# Fitting a helical minibinder to an ImmA/IrrE peptidase

How can a pair of helices satisfy a surface that mixes oily side chains, charges and exposed backbone? This is the problem posed by a site on the ImmA/IrrE family metallo-endopeptidase from Selenomonas, built from strands and neighboring loops. Covering nonpolar groups is generally favorable, but polar groups that lose their water need new partners.

Target sequence, possibly one domain of the protein: MDIRKKVQQLIRRHGTNNPERLARTMGINVIYIDLGGSVYGTYLKYKRVKTILIDAERTPEHLRRFVLAHELGHAVCTPDANTSWISAYTLALNTDRIEREANTFAVELLLPDSFIRENEGCSIYQLARLRGVPEGLVELKGIA

Starting 88-residue minibinder: SSEAARIAKRLEGLLERLKKAGVDEALEILKDFREAVEGFSQDLADIMQEGIDGLQYHKSKGEYENALIVANIYARVVIHLIKEAVAQ

Backbone model:
């Protein structure tokens, strides 16, 4: 899957790059609950119902948007994968393909080309900080 | 409902035990979760079974920390869903 192209299509189709608004318009449930501190979020699908779970207790406020975008990436890129069985992926650059795809999805969603272009005076790292993208994952951004 | 409230209370007790369990005890606790919800909701029992399967997957690979993480996630999801039924 060309994740960058898929993200651009979703933004055009739904008129937003806000991951919570996207989840809502796509019929994906978002639930904030106490996940016990081992993960910031997870995605599960039961029958045809897609649900994103965000840890309400320990996810830092500045990362909530990224974690939600990451889980939305699972719902879009690998909807049938058992990602709730995958080890905690907490924001590290990961060699696992499914996790790398979800992180790439989140980076492309939160740092769209138009945002980069509109802010030529800022480094990509400054823009990542503004949008809640972890610095270690910035290298996932595709070239405009 | 009062049945959902009674089940939720039992599951909260099981969750407290799960927080302190190793992988083998966690598996038994998740089976107790499944049994507790089975008569109330087959959907919840099926969700719990998915958690049991995930725990066993990681256990078979020697990934004990991940097995416990999976068990914790699914137990909390099932408790959340039961509690939503009580609130209605």
């Amino acid at each position: 899957m060309d994740i960058r192209k898929k993200v651009q299509q979703l933004i055009r189709r739904h008129g937003t790059n806000n991951p919570e608004r996207l989840a809502r318009t796509m019929g994906i449930n978002v639930i904030y609950i106490d996940l016990g501190g081992s993960v910031y979020g997870t995605y599960l699908k039961y029958k045809r119902v897609k649900t994103i779970l965000i840890d309400a207790e320990r996810t830092p406020e500045h990362l909530r948007r990224f974690v939600l975008a990451h889980e939305l990436g699972h719902a879009v890129c690998t909807p049938d994968a058992n990602t709730s069985w995958i080890s905690a992926y907490t924001l590290a650059l990961n060699t696992d393909r499914i996790e790398r795809e979800a992180n790439t999805f989140a980076v492309e969603l939160l740092l769209p080309d138009s945002f980069i272009r509109e802010n030529e005076g800022c480094s990509i790292y400054q823009l990542a900080r503004l949008r809640g993208v972890p610095e270690g994952l910035v290298e996932l951004k595709g070239i405009a | 409902s009062s049945e959902a409230a009674r089940i939720a209370k039992r599951l909260e007790g099981l969750l407290e035990r799960l927080k302190k369990a190793g992988v083998d005890e966690a598996l038994e606790i998740l089976k107790d979760f499944r049994e507790a919800v089975e008569g109330f909701s087959q959907d919840l029992a099926d969700i719990m079974q998915e958690g049991i399967d995930g725990l066993q997957y990681h256990k078979s690979k020697g990934e004990y920390e991940n097995a416990l993480i999976v068990a914790n996630i699914y137990a909390r999801v099932v408790i959340h869903l039961i509690k939503e039924a009580v609130a209605q």

All structures and binding outcomes here are computational estimates, and none has been measured. The binder meets the target with helices 3 and 4. Each variant is made from, and compared with, the reference, meaning the best design so far.

## Helix 3 and the ends of the site

The first variant carries Y57F, removing the hydroxyl from a binder tyrosine that rests against target W85. It ranks about the same, so the starting design remains the reference. F57 only grazes target N82, and binder H58 stops packing against W85, which suggests that these ring contacts contribute little.

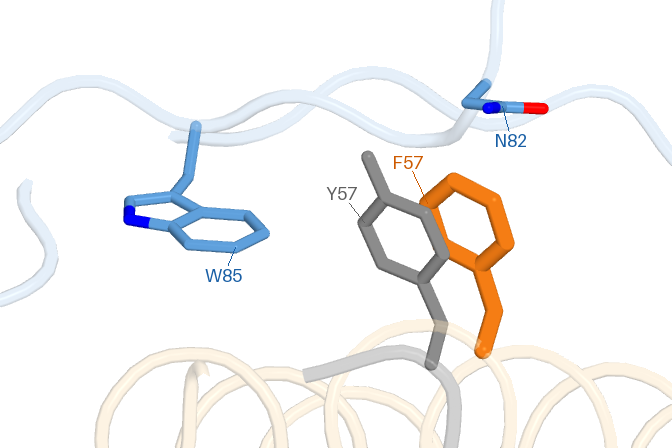
Y57F beside target N82 and W85, with the old side chain gray, the new one orange and target residues blue. Each close-up shows one of several predicted models, with close polar atoms joined by dashes; the text counts only contacts that most of the models share.

D43F and H80I come together. Binder D43 lies against target Y46, hydrogen-bonds to it and forms a salt bridge with target K47, while H80 on helix 4 covers target I31 and I33. Computed binding goes down sharply, and the pair is dropped. No reliable pose emerges. Losing the aspartate's polar contacts is a plausible cause, but either change could be responsible.

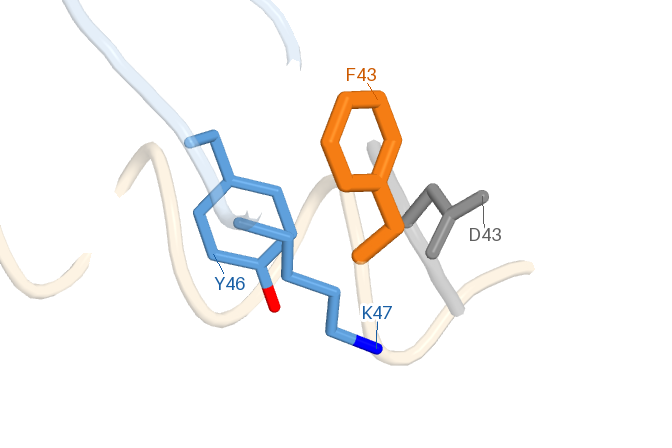
D43F beside target Y46 and K47.

Next, E50I replaces a binder glutamate that has a backbone hydrogen bond with target W85, and Y57R replaces the tyrosine lying against that tryptophan. This variant is a better predicted binder and becomes the reference. The new contacts are light: I50 brushes target K45, Y46, N82 and T83, and R57 brushes T83. However, binder N66, I69 and I73 now gather against W85. The benefit may therefore be indirect, and neither change can take sole credit.

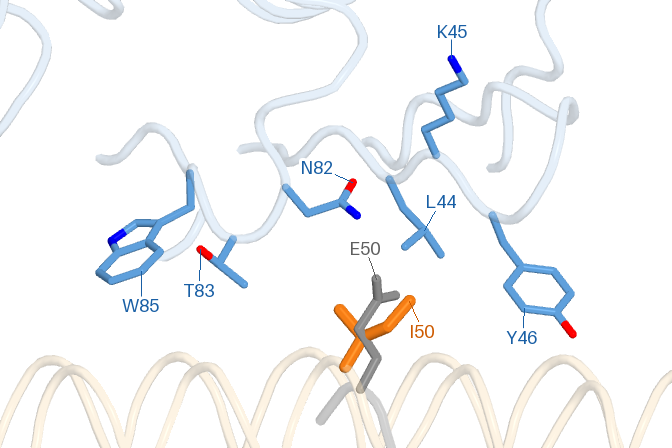
E50I among target L44, K45, Y46, N82, T83 and W85.

## Helix 4 and the target's loops

V70I adds a carbon to a binder valine touching target W85. The prediction hardly moves, and valine stays. I70 reaches target T83 as well as W85, so an added contact need not bring an advantage.

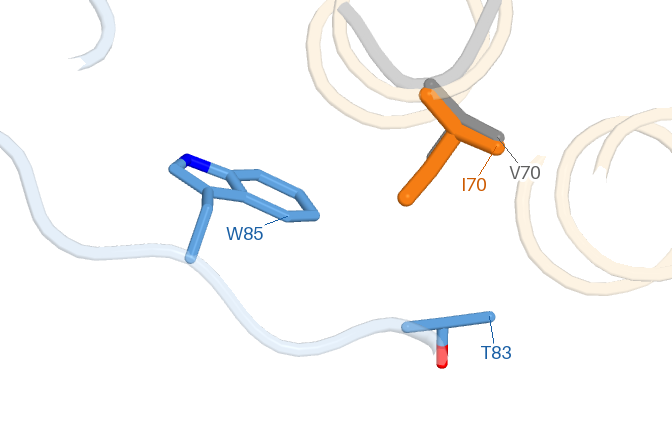
V70I beside target T83 and W85.

Another variant combines N72Y with Y74V. Binder N72 hydrogen-bonds to the backbone of target L35, while Y74 lightly touches target L44, N82 and T83. The combination ranks far worse and is set aside. Its pose is too uncertain to interpret, though a bulky tyrosine probably cannot reproduce asparagine's short reach to the backbone. The smaller residue at 74 may also contribute.

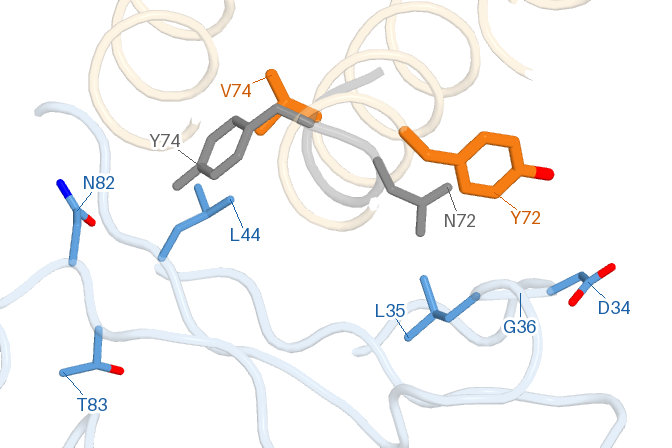
N72Y and Y74V with target D34, L35, G36, L44, N82 and T83.

R76H alters a binder arginine that lies along target D34, L35 and G36 and forms a salt bridge with D34. The variant is predicted to bind worse, so arginine stays. Histidine touches the same residues but lacks the bridge. Being shorter and mostly neutral, it is likely a poorer partner for the aspartate.

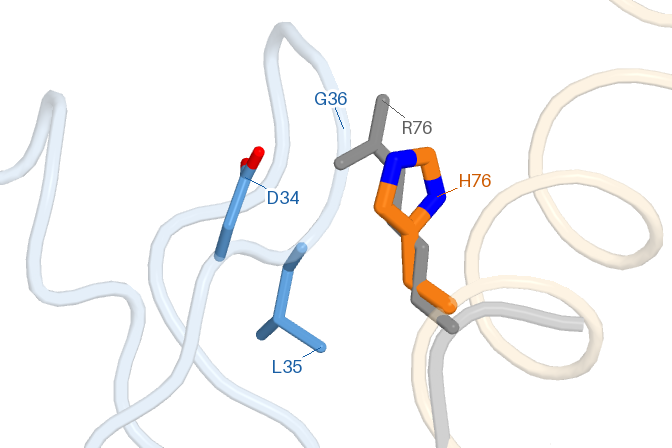
R76H against target D34, L35 and G36.

## Where the strands meet the loops

D46W and I50L both fall on helix 3. Binder D46 contacts and hydrogen-bonds to target Y46, and I50 sits loosely by target K45, Y46, N82 and T83. This variant comes out far behind in the prediction and is not kept. W46 still touches Y46 but makes no hydrogen bond, and L50 only grazes K45. The binder shifts, and its N66 and V70 lose target W85, perhaps because the new shapes do not fit the old arrangement.

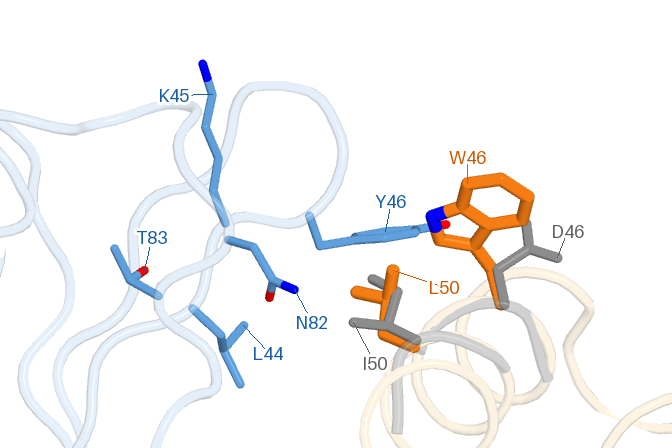
D46W and I50L with target L44, K45, Y46, N82 and T83.

Y74I swaps the binder ring that skims target L44, N82 and T83 for a branched side chain. Computed binding goes down, and tyrosine is retained. I74 finds no lasting contact. Binder I50 gains target L44 and binder I69 gains target S38, but N66 and I69 leave target W85, and N72 loses its bond to target L35. The ring may help seat the whole helix.

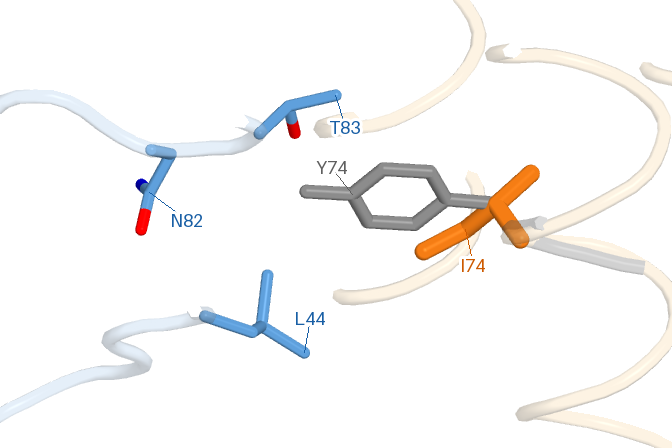
Y74I near target L44, N82 and T83.

I50V shortens the loosely contacting binder isoleucine, while R76Y replaces the arginine paired with target D34. The result is a much poorer predicted binder, and the reference holds. There is no dependable pose to inspect. A lost salt bridge would agree with R76H, although the valine's share is unknown.

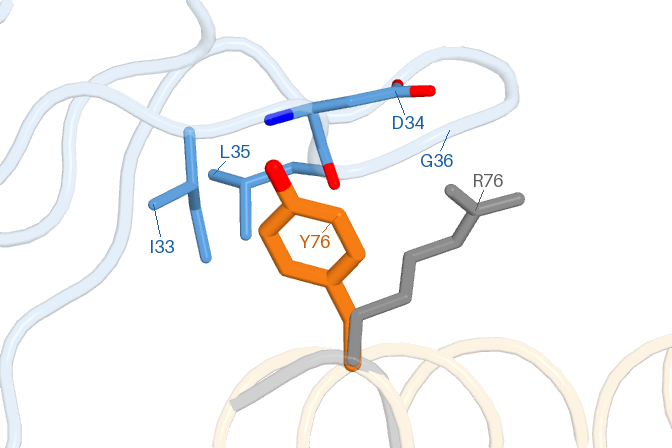
R76Y laid onto the reference pose, beside target I33, D34, L35 and G36.

R57H and Y74F alter binder residues with light contacts, R57 to target T83 and Y74 to target L44, N82 and T83. Predicted binding is essentially level, and neither change is adopted. H57 has no stable partner, while F74 settles against L44. Set beside Y74I, this suggests that the ring matters more than its hydroxyl in this reference.

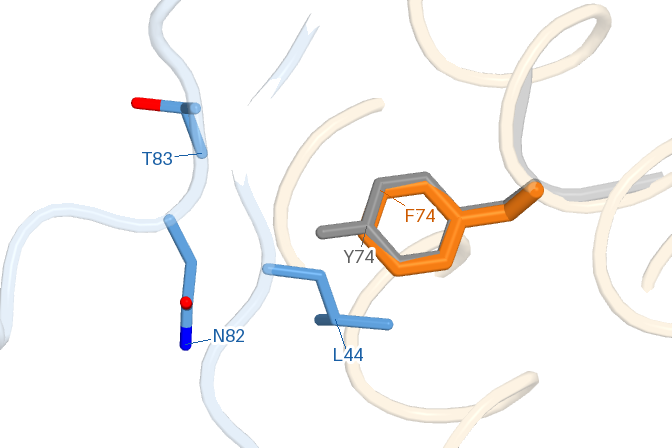
Y74F near target L44, N82 and T83.

I50Q puts an amide where the binder's isoleucine brushes target K45, Y46, N82 and T83. It ranks better and becomes the reference. Q50 hydrogen-bonds to the backbone of K45, and binder Y74 gains a hydrogen bond to T83. Some packing is lost, between binder I73 and target V39 and between binder R76 and target D34 and G36. Glutamine likely suits this spot because it satisfies a backbone group, as isoleucine's side chain cannot, without the original glutamate's charge.

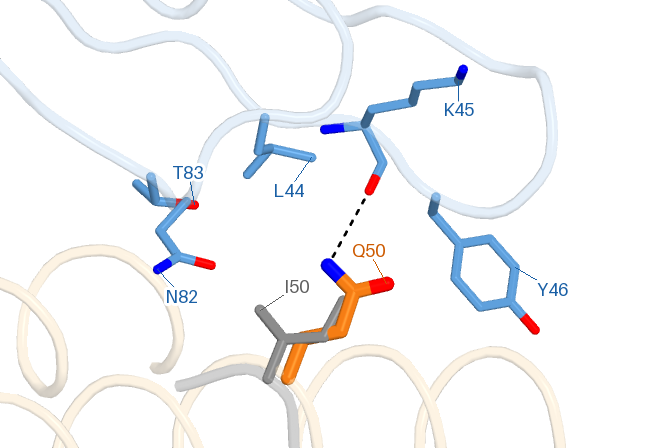
I50Q among target L44, K45, Y46, N82 and T83.

## Along helix 4 and the rim

V86A trims a valine near the binder's C-terminus that makes no persistent target contact. Computed binding is about the same, and the reference stands. Alanine also has no partner, as expected for a position outside the interface.

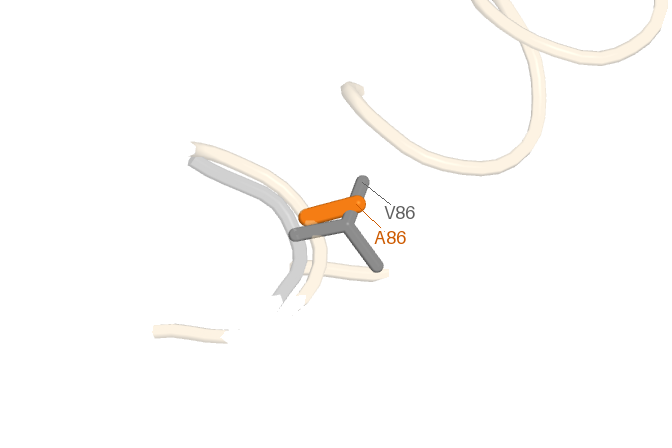
V86A, with no target residue near enough to draw.

R76E reverses the charge of a binder residue that now touches target L35 and holds target D34 through both a salt bridge and a hydrogen bond to its backbone. The variant is predicted to bind far worse and is discarded. It cannot be placed with confidence, but repulsion from D34 is a likely explanation.

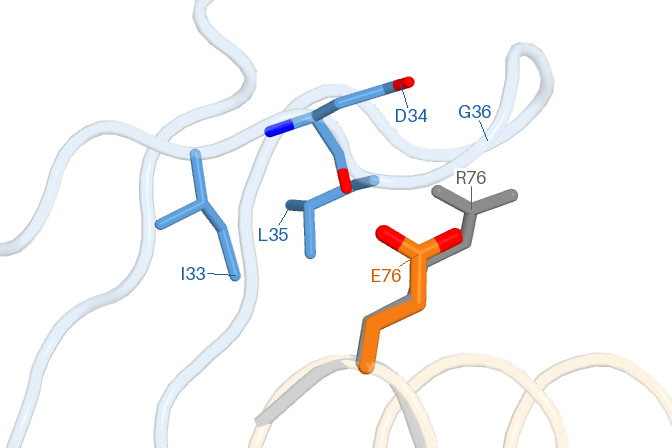
R76E laid onto the reference pose, beside target I33, D34, L35 and G36.

Y74V now appears alone, replacing a binder tyrosine that packs against target L44 and T83 and hydrogen-bonds to T83. It ranks far worse, so Y74 remains. In a shifted pose, V74 touches target W85, binder N66 and I69 lose that tryptophan, and binder I73 loses target T42. As with isoleucine, a short branched side chain seems unable to support the helix as a ring does.

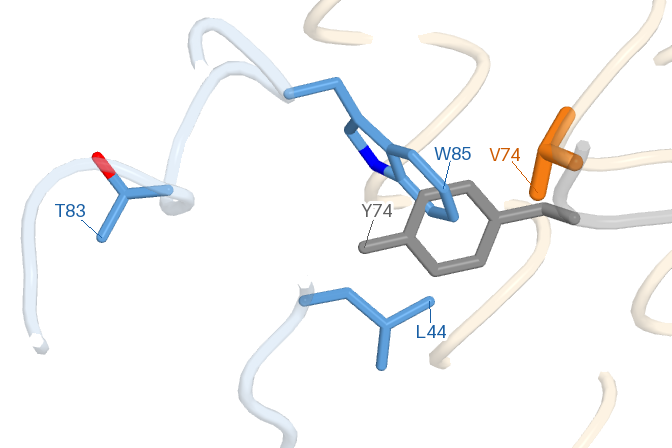
Y74V with target L44, T83 and W85.

R57K changes a binder arginine resting on target N82, and V86A again trims the non-contacting valine. The prediction is close to a tie, and neither is carried forward. Neither new residue holds a target contact, so the N82 contact appears dispensable.

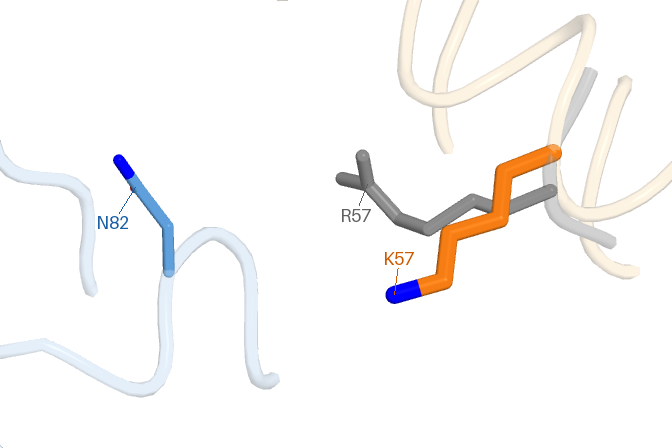
R57K beside target N82.

## The nonpolar face of helix 4

I69F enlarges a binder residue lying against target W85. Computed binding goes down steeply, and isoleucine stays. F69 touches target V39 as well as W85, but binder I73 loses W85 and binder Y74 no longer packs against target T83. The ring probably gains its place at its neighbors' expense.

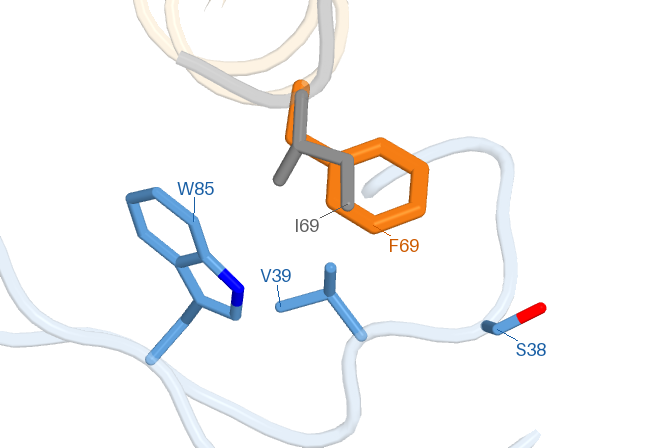
I69F with target S38, V39 and W85.

V77Y enlarges a binder residue lying against target L44 and L53. The variant comes out ahead in the prediction and becomes the reference. Y77 keeps both contacts, packs against target T51 and hydrogen-bonds to it. Tyrosine plausibly suits this patch by offering a ring to the leucines and a hydroxyl to the threonine.

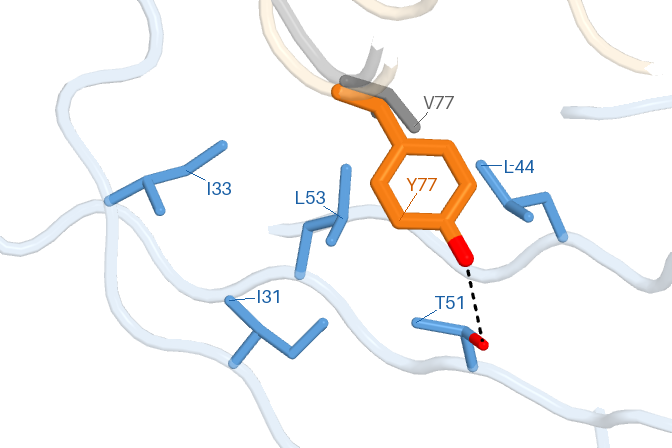
V77Y among target I31, I33, L44, T51 and L53.

## The whole interface

The best design overall carries E50Q, Y57R and V77Y. It ranks far better than the start, and its interface is predicted with confidence.

Final sequence: SSEAARIAKRLEGLLERLKKAGVDEALEILKDFREAVEGFSQDLADIMQQGIDGLQRHKSKGEYENALIVANIYARYVIHLIKEAVAQ

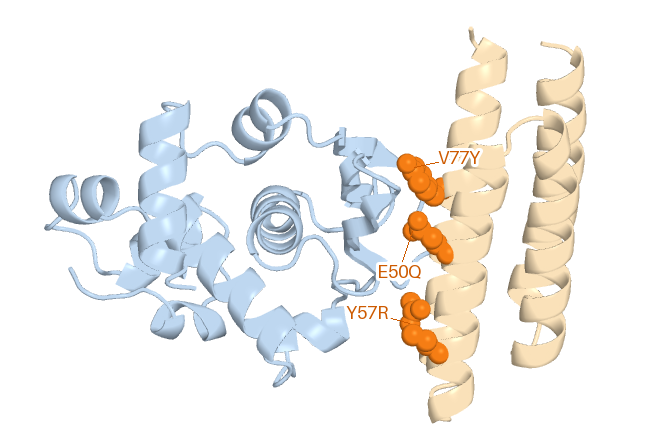
The final complex, with the target pale blue, the binder pale orange and side chains that differ from the start as orange spheres.

The predictions favor a binder with a neutral amide at 50 for the backbone of target K45, an aromatic ring at 74 by target L44 and T83, arginine at 76 for target D34, and tyrosine at 77 for target L44, T51 and L53. They also favor keeping binder N66, I69, V70 and I73 around target W85.

Binder D43 and D46 at target Y46, N72 at target L35, and H80 at target I31 and I33 seem worth preserving, though each is changed only as part of a pair. Binder positions 57 and 86 tolerate the replacements tried, and 70 accepts isoleucine. The predictions argue against a short branched residue at 74, a neutral or negative one at 76, and a bulky ring at 69.